# Mutating an antibody Fv against CutA

A glutamate on a helix of the target, the periplasmic divalent cation tolerance protein CutA, lay where the heavy and light chains of an antibody Fv came together. All structures and binding effects described here were predicted by computation, and none was measured.

Target: MTMPDSPTTARTDCLLVITTVDDRTLADDLAQELVEQRLAACVHILGAGRSVYRWQEEVEDAEEHTLLIKTSAPSYDSLQDWLAQRHPYETPELIALPITQGLPDYLDWIRQCTR

Starting design: VH: QVQLTESGPGLVAPSQSLSITCTVSGFSEFSGEYHWVRQPPGKGLEWLVVILYNGNPAYNSALKSRLSISKDNSKSQVFLKMNSLQTDDTAMYYCARLLSSSYWGQGTTLTVSS VL: DIELTQSPATLSVTPGDSVSLSCRASQSVEFIVHWYQQKSHESPRLLIKYVENLESGIPSRFSGSGSGTDFTLSINSVETEDFGMYFCQQDFSWPVTFGGGTKLEIK

The predicted pose of the binder on its target:
Amino acid sequence: MTMPDSPTTARTDCLLVITTVDDRTLADDLAQELVEQRLAACVHILGAGRSVYRWQEEVEDAEEHTLLIKTSAPSYDSLQDWLAQRHPYETPELIALPITQGLPDYLDWIRQCTR
Amino acid sequence: QVQLTESGPGLVAPSQSLSITCTVSGFSEFSGEYHWVRQPPGKGLEWLVVILYNGNPAYNSALKSRLSISKDNSKSQVFLKMNSLQTDDTAMYYCARLLSSSYWGQGTTLTVSS
Amino acid sequence: DIELTQSPATLSVTPGDSVSLSCRASQSVEFIVHWYQQKSHESPRLLIKYVENLESGIPSRFSGSGSGTDFTLSINSVETEDFGMYFCQQDFSWPVTFGGGTKLEIK
């Protein structure tokens, strides 16, 4: 038996993008703007959490808000560029995880709401 | 309620420098992107500069040699400086916060005249 | 710089007329165009973001359309409070630019 054909890009072209900011008002503004300009279908903001990380040879911590951004692969480059320009950090946390499976109607909704 | 209030010198002689301040109130914390836009009497809007949340500016290329922008987060203030004023710099100067929502100040008039 | 050209420069109408205002960009700005209204001695007021998204509190008689280089602001059944200046703006790329404006005035 051969391996199955490649999955359709339509079923796996959705992404969960994760970024963090240290300002709740900025988190709210970014979330609203991302949805309005169709760079994201939705943004879920998690309440403030504690980040612990190494910076310039020291272990530091910060209070941060996490943005969980659902988008499509065609929108990702524009999303990354737009966020990176506005992000408060020189090296922002901004990563994308593939959505490998999901409810088909929900994945279709993400595609319809984005560029 | 959110308010942006510009304050500046009003009248300035040619070749001098402009300093104007935008004071922001009505937010629980000072945040966002702030723009300066000017409007000469009876004319359209000319974008000058933005300061982003991270403090990075982007300038109108035609004017960038004469402009600087900065902010003081502790005072919720944004500052515009423009050097080498000429009479054609006479305009209404607005500050605006445009990320997500649109807030404009009432503007402050600058007249450049001897 | 991306130049925005608005036409007509002046549009004279009677209240109740429907009108369309044009904004043309010198190169594609995709859908990153906004519309402002400015009345005499007032600050600009945002009407529409991203071509078609009506701002809160703006009457539904305002609408927008277009993409790429050609954009339109439409006012269905103009009211007396609608007279004034209208500007389009792009922020697709720096520098931010505004159109020269269209004056909507009573015939």

Residues are numbered sequentially along each chain, rather than by an antibody convention. Binder residues are marked heavy or light, and all others belong to the target.

That glutamate, Glu33, shared an acidic stretch with Asp29 and Glu36. In the starting model, heavy CDR-H3 and the region around light CDR-L2 faced this stretch. Heavy CDR-H1 and CDR-H2 reached the Asp22 to Leu26 and Gln85 to Pro88 segments, while light CDR-L1 lay near Gln37 and Arg115. Each variant was made from the best design so far, called the parent, and compared with it.

1. Heavy S31D was strongly disfavored by the calculation. The serine, in CDR-H1, had rested against Thr25, and with aspartate the complex could no longer be placed reliably. A plausible cause was the added negative charge near Asp23, which already had heavy Glu29 close by.

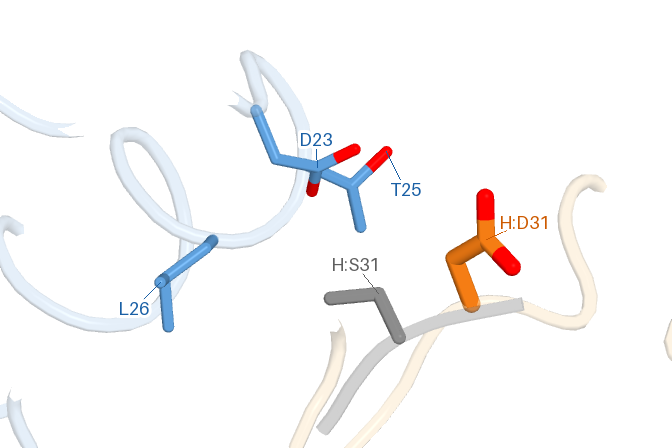
Heavy S31D beside target Asp23, Thr25 and Leu26, with the old side chain gray, the new one orange and target residues blue, as in all close-ups. The close-ups each come from a single predicted structure, whose polar contacts are dashed; only those that persist from model to model count as bonds in the text.

2. Heavy S31V with light F31P was much less likely to bind, by the model, and yielded no dependable pose. Valine put a branched, nonpolar group where serine had met Thr25. Proline removed the CDR-L1 ring that had lain against Gln37 and Arg115, and it also restricts the backbone. Either change could have been responsible.

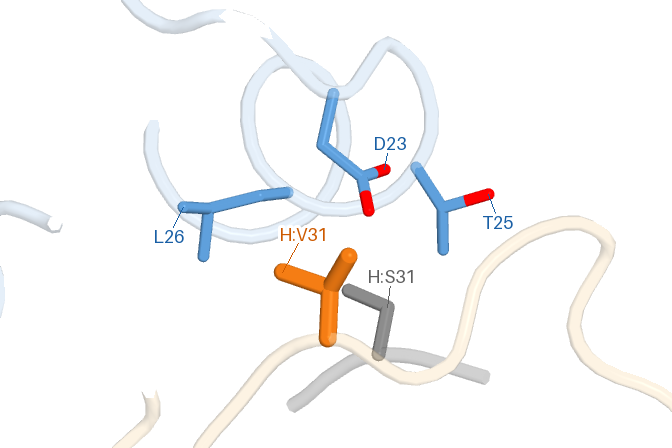
Heavy S31V, laid onto the parent's pose, with target Asp23, Thr25 and Leu26.

3. Heavy S31Q with light K49L/Y50F was predicted to bind far more weakly. Light Lys49, a framework residue, had formed salt bridges with Glu33 and Glu36, and light Tyr50 had hydrogen-bonded to Glu33. Leucine and phenylalanine can do neither, while glutamine added bulk beside Thr25. The pose became uncertain, perhaps because the glutamates had lost polar partners.

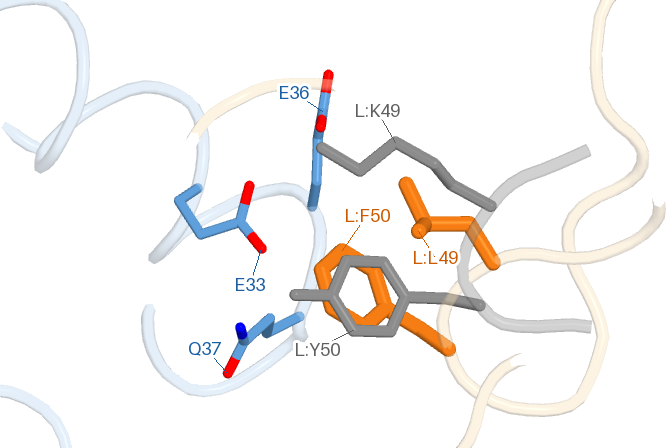
Light K49L/Y50F with target Glu33, Glu36 and Gln37.

4. The calculation heavily disfavored heavy E29D/L52Q with light F31H, and no convincing complex emerged. Aspartate kept the negative charge near Asp23 on a shorter side chain. The other mutations put polar groups where heavy Leu52 had touched Gln85 and light Phe31 had touched Gln37 and Arg115. Lost nonpolar contact was one possible explanation.

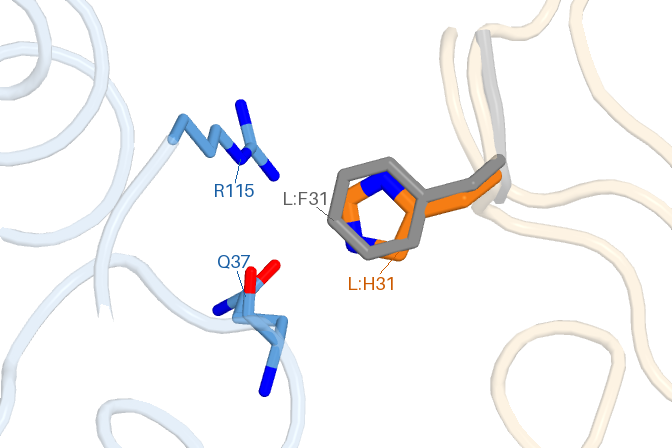
Light F31H, laid onto the parent's pose, with target Gln37 and Arg115.

5. Heavy Y53R with light K49Y was far less likely to bind, by the model. Heavy Tyr53, in CDR-H2, had hydrogen-bonded to Asp22 and Asp23 while its ring lay against Leu26 and Pro88. Arginine suited the acids in charge but lacked the ring, and tyrosine at light 49 could not form the lysine's salt bridges. Without a trustworthy pose, the effects could not be separated.

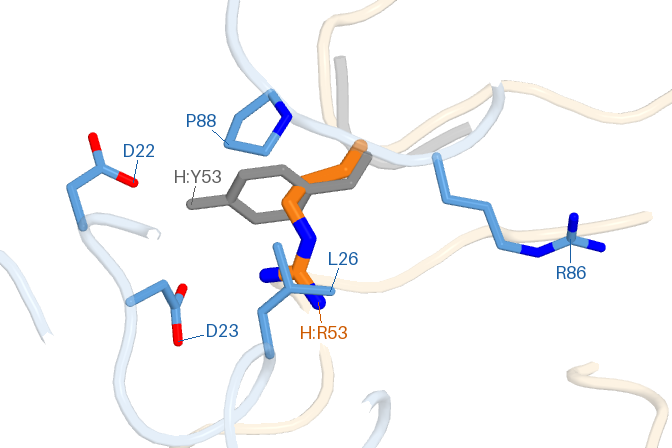
Heavy Y53R, laid onto the parent's pose, with target Asp22, Asp23, Leu26, Arg86 and Pro88.

6. Light I32N was predicted to bind far more tightly and became the parent. The CDR-L1 isoleucine had only grazed Gln37 and Arg115, whereas asparagine hydrogen-bonded to both, suggesting that this spot suited a polar group. Elsewhere, light Glu52 gained a salt bridge with Arg38, light Trp94 a hydrogen bond to Gln85, and heavy Asn54 one to the Gln85 backbone. Heavy Ser100 lost contact with Gln32, and light Phe31 with Gln37.

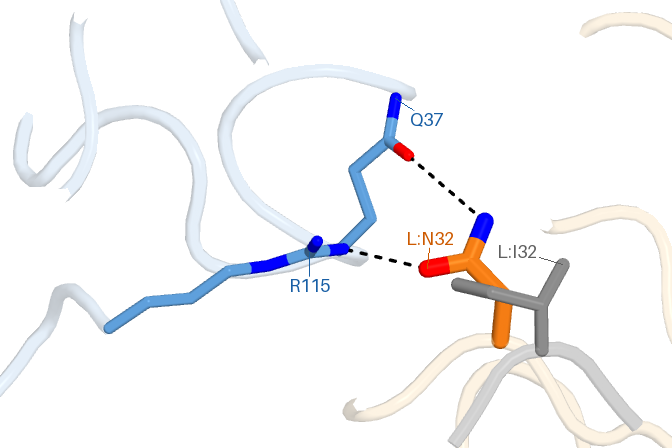
Light I32N with target Gln37 and Arg115.

7. Heavy E33N/S100H was sharply disfavored by the calculation, leaving the binding mode unresolved. Heavy Glu33 had formed a salt bridge with Arg86, which neutral asparagine cannot do. Heavy Ser100, in CDR-H3, had sat against Asp29 with its backbone hydrogen-bonded to the target's Glu33. Histidine may have been too large for so close an approach.

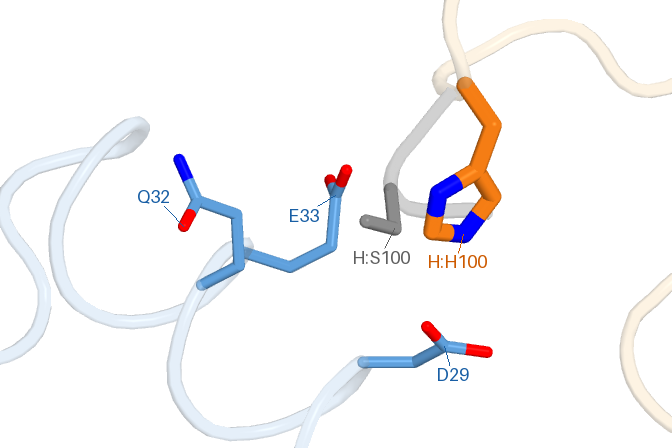
Heavy S100H, laid onto the parent's pose, with target Asp29, Gln32 and Glu33.

8. Heavy S100G with light F31Y was more likely to bind, by the model, and both mutations were carried forward. Glycine gave up the contact with Asp29 but kept the backbone bond to Glu33. Tyrosine lay against Arg38 and Arg115, as phenylalanine had in the parent. Light Lys49 and light Asn53 settled against Glu36, while light Asn32 lost its bond to Gln37. A closer fit along the helix may have helped, but neither mutation was tested alone.

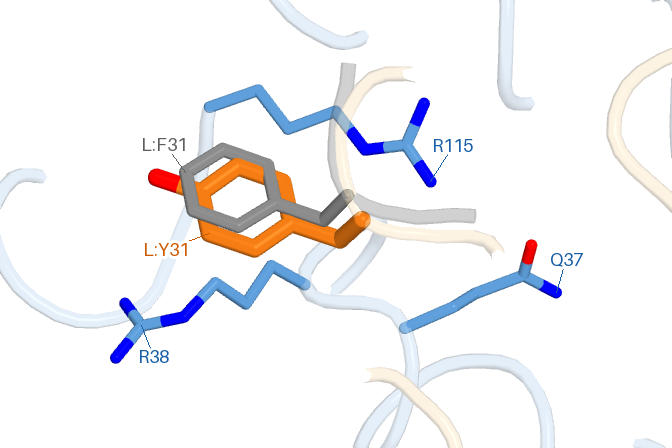
Light F31Y with target Gln37, Arg38 and Arg115.

9. Light N32S was predicted to bind about as tightly as the parent, which was retained. The hydrogen bond to Arg115 disappeared, and serine merely brushed Gln37. That bond therefore seemed dispensable in this background. The earlier gain at this position may have owed as much to replacing a bulky, nonpolar isoleucine as to any particular bond.

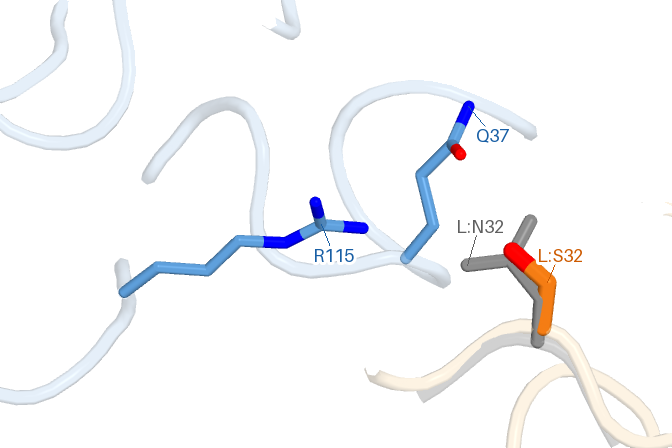
Light N32S with target Gln37 and Arg115.

10. For heavy R97F/L99V/G100D, the model made binding much less likely and found no reliable arrangement. Phenylalanine removed the salt bridge from heavy Arg97 to Asp29. Valine shortened the leucine that had lain against Asp29, Glu33 and Trp82, and aspartate added an acid beside them. Together, the mutations made CDR-H3 more negative opposite an acidic helix, a likely mismatch.

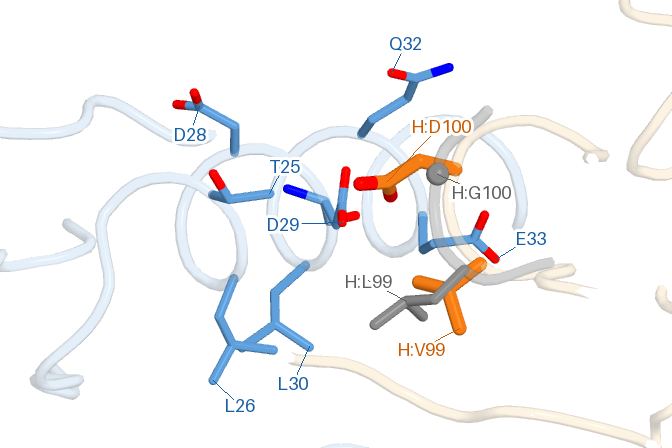
Heavy L99V/G100D, laid onto the parent's pose, with target Thr25, Leu26, Asp28, Asp29, Leu30, Gln32 and Glu33.

11. Heavy S31G with light Y50K was predicted to bind much more weakly. Glycine lost the serine's faint contacts with Asp23, Thr25 and Leu26. Lysine replaced the tyrosine's hydrogen bond to Glu33 with a salt bridge and still touched Glu36 and Gln37, but no longer lay against Glu33. Light Asn32 let go of Arg115, and light Trp94 stopped resting on Gln85. The new charge pair apparently could not offset the lost ring, a more flexible CDR-H1, or both.

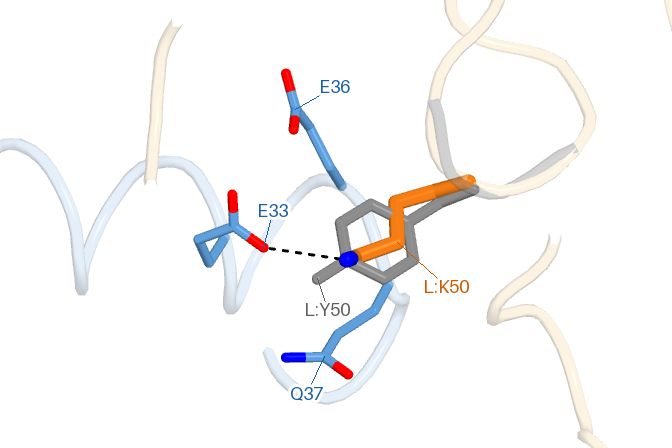
Light Y50K with target Glu33, Glu36 and Gln37.

12. Light K49E/E52I was strongly disfavored by the calculation. At light 49, salt bridges with Glu33 and Glu36 gave way to an acid facing those same acids. At light 52, in CDR-L2, isoleucine abandoned the salt bridge with Arg38 and found no lasting contact. Light Asn53 also lost its packing on Glu36, and light Trp94 on Gln85. Both mutations spoiled charge pairing, which probably explained the result.

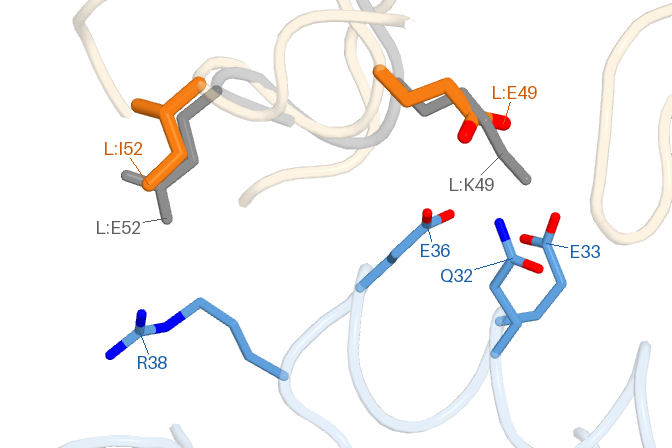
Light K49E/E52I with target Gln32, Glu33, Glu36 and Arg38.

13. Heavy R97A with light Y50F/N53S gave far weaker predicted binding. Alanine could not reach Asp29. Phenylalanine preserved the ring contacts with Glu33, Glu36 and Gln37 but lacked the hydroxyl that had bonded to Glu33, and serine lost the asparagine's bond to the Glu36 backbone. Light Asn32 regained its bond to Gln37, while light Trp94 lost packing on Gln85. Ring contact alone seemed insufficient once these polar links were gone.

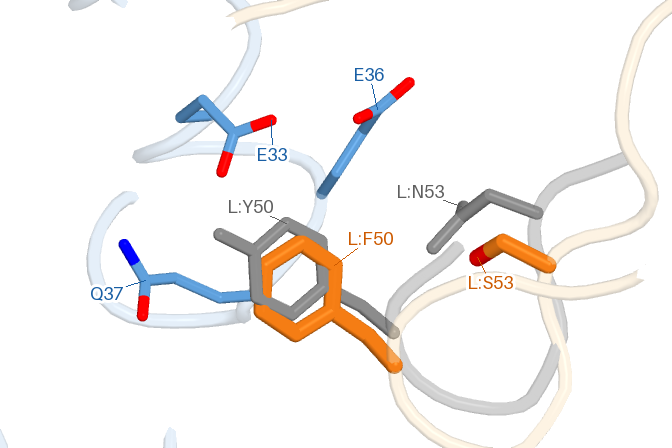
Light Y50F/N53S with target Glu33, Glu36 and Gln37.

14. By the model, heavy E33Y/L99W with light E30Y was much less likely to bind. The tyrosines gave up salt bridges with Arg86 and Arg115, the heavy one bonding instead to the Arg86 backbone and the light one to Ser75 and the backbones of Arg38 and Thr114. Tryptophan hydrogen-bonded to Asp29 and touched Leu30, but lost the leucine's contact with Trp82. The Fv shifted, and heavy Asn54 lost its bonds to the Gln85 and His87 backbones. The large rings seem to have made new contacts at the expense of the existing fit.

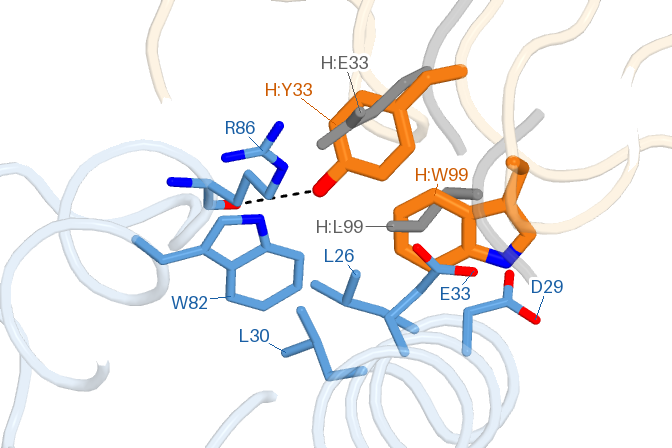
Heavy E33Y/L99W with target Leu26, Asp29, Leu30, Glu33, Trp82 and Arg86.

15. Light V29I/E52D/V96Y was favored by the calculation and became the parent. Light 29 made no steady contact with the target before or after. Aspartate at light 52 kept the salt bridge with Arg38 on a shorter side chain, and tyrosine at light 96, in CDR-L3, just reached Arg86, which valine had not. These small contact changes did not clearly explain the gain.

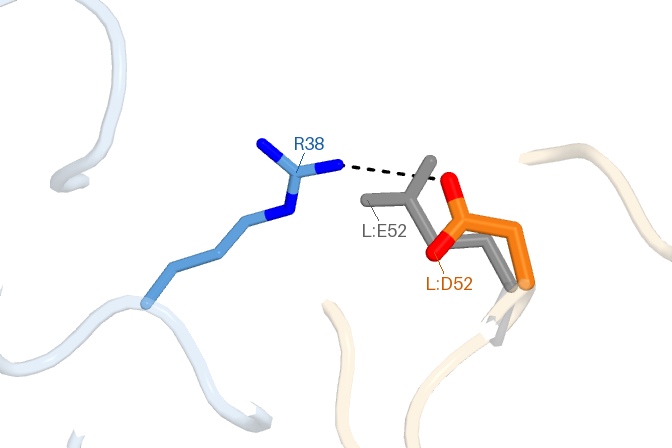
Light E52D with target Arg38.

16. Heavy G100D, made alone, was predicted to bind far more weakly. The backbone bond to Glu33 survived, but the new carboxylate pressed against Asp29, so repulsion and crowding were likely causes. Heavy Tyr53 also lost its bond to Asp22, and light Lys49 and light Trp94 lost packing on Glu36 and Gln85, respectively.

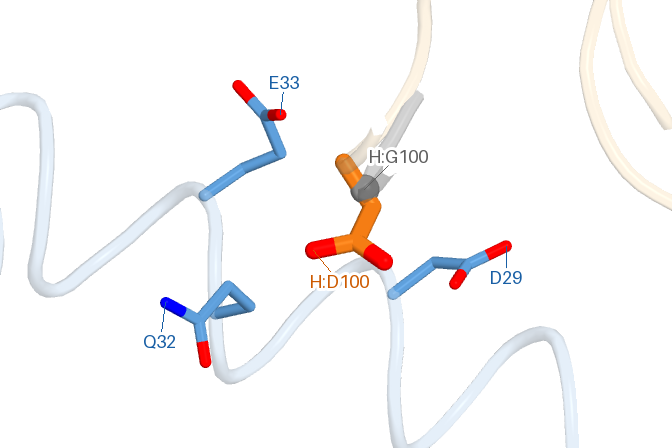
Heavy G100D with target Asp29, Gln32 and Glu33.

17. Heavy Y53K with light Y96V was less likely to bind, by the model. Lysine formed a salt bridge with Asp23 but surrendered the tyrosine's bond to Asp22 and its packing on Asp23, Leu26 and Pro88. The return to valine removed the slight contact with Arg86. As with arginine earlier, a positive charge may have been a poor substitute for the ring, though neither was tested alone.

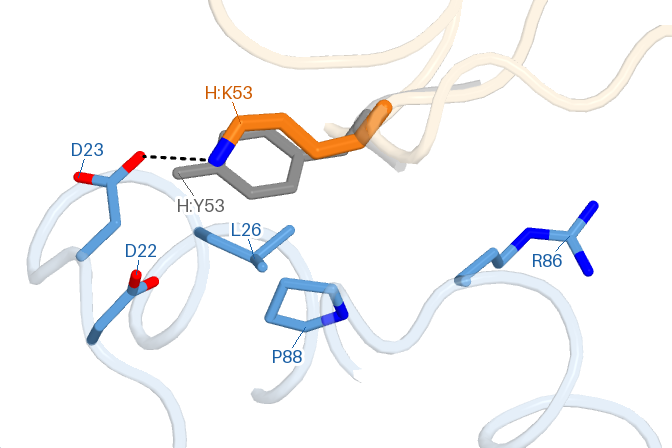
Heavy Y53K with target Asp22, Asp23, Leu26, Arg86 and Pro88.

The best design overall was variant 15, carrying heavy S100G and light V29I/F31Y/I32N/E52D/V96Y. It was predicted to bind far more tightly than the starting design, and its interface was modelled with confidence.

Final design: VH: QVQLTESGPGLVAPSQSLSITCTVSGFSEFSGEYHWVRQPPGKGLEWLVVILYNGNPAYNSALKSRLSISKDNSKSQVFLKMNSLQTDDTAMYYCARLLGSSYWGQGTTLTVSS VL: DIELTQSPATLSVTPGDSVSLSCRASQSIEYNVHWYQQKSHESPRLLIKYVDNLESGIPSRFSGSGSGTDFTLSINSVETEDFGMYFCQQDFSWPYTFGGGTKLEIK

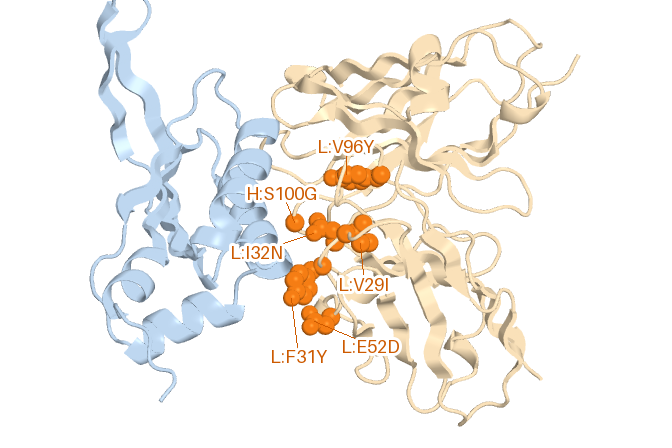
The whole final complex, with the target pale blue, the binder pale orange and side chains that differ from the start as orange spheres.

The predictions favored a binder that matched this target's charges locally. The acidic helix was met by bases, heavy Arg97 at Asp29 and light Lys49 at Glu33 and Glu36, supported by hydrogen bonds from light Tyr50 and light Asn53. The surrounding arginines were met by acids: heavy Glu33 at Arg86, light Asp52 at Arg38 and light Glu30 at Arg115.

Shape appeared to matter too. The favored design kept tyrosine at heavy 53 against Leu26 and Pro88, leucine at heavy 99 against Trp82, and an aromatic ring at light 31 against Arg38 and Arg115. Heavy Leu52, heavy Asn54 and light Trp94 held the segment from Gln85 to Pro88. Many of these preferences were inferred from combined mutations and so remain tentative.

Single mutations gave the clearest guidance. The predictions favored a small polar residue at light 32, and serine at heavy 31 and glycine at heavy 100 over aspartate. They argued against adding acids near Asp23 or Asp29 and, less directly, against trading well-seated tyrosines for positive charges or introducing several large rings at once.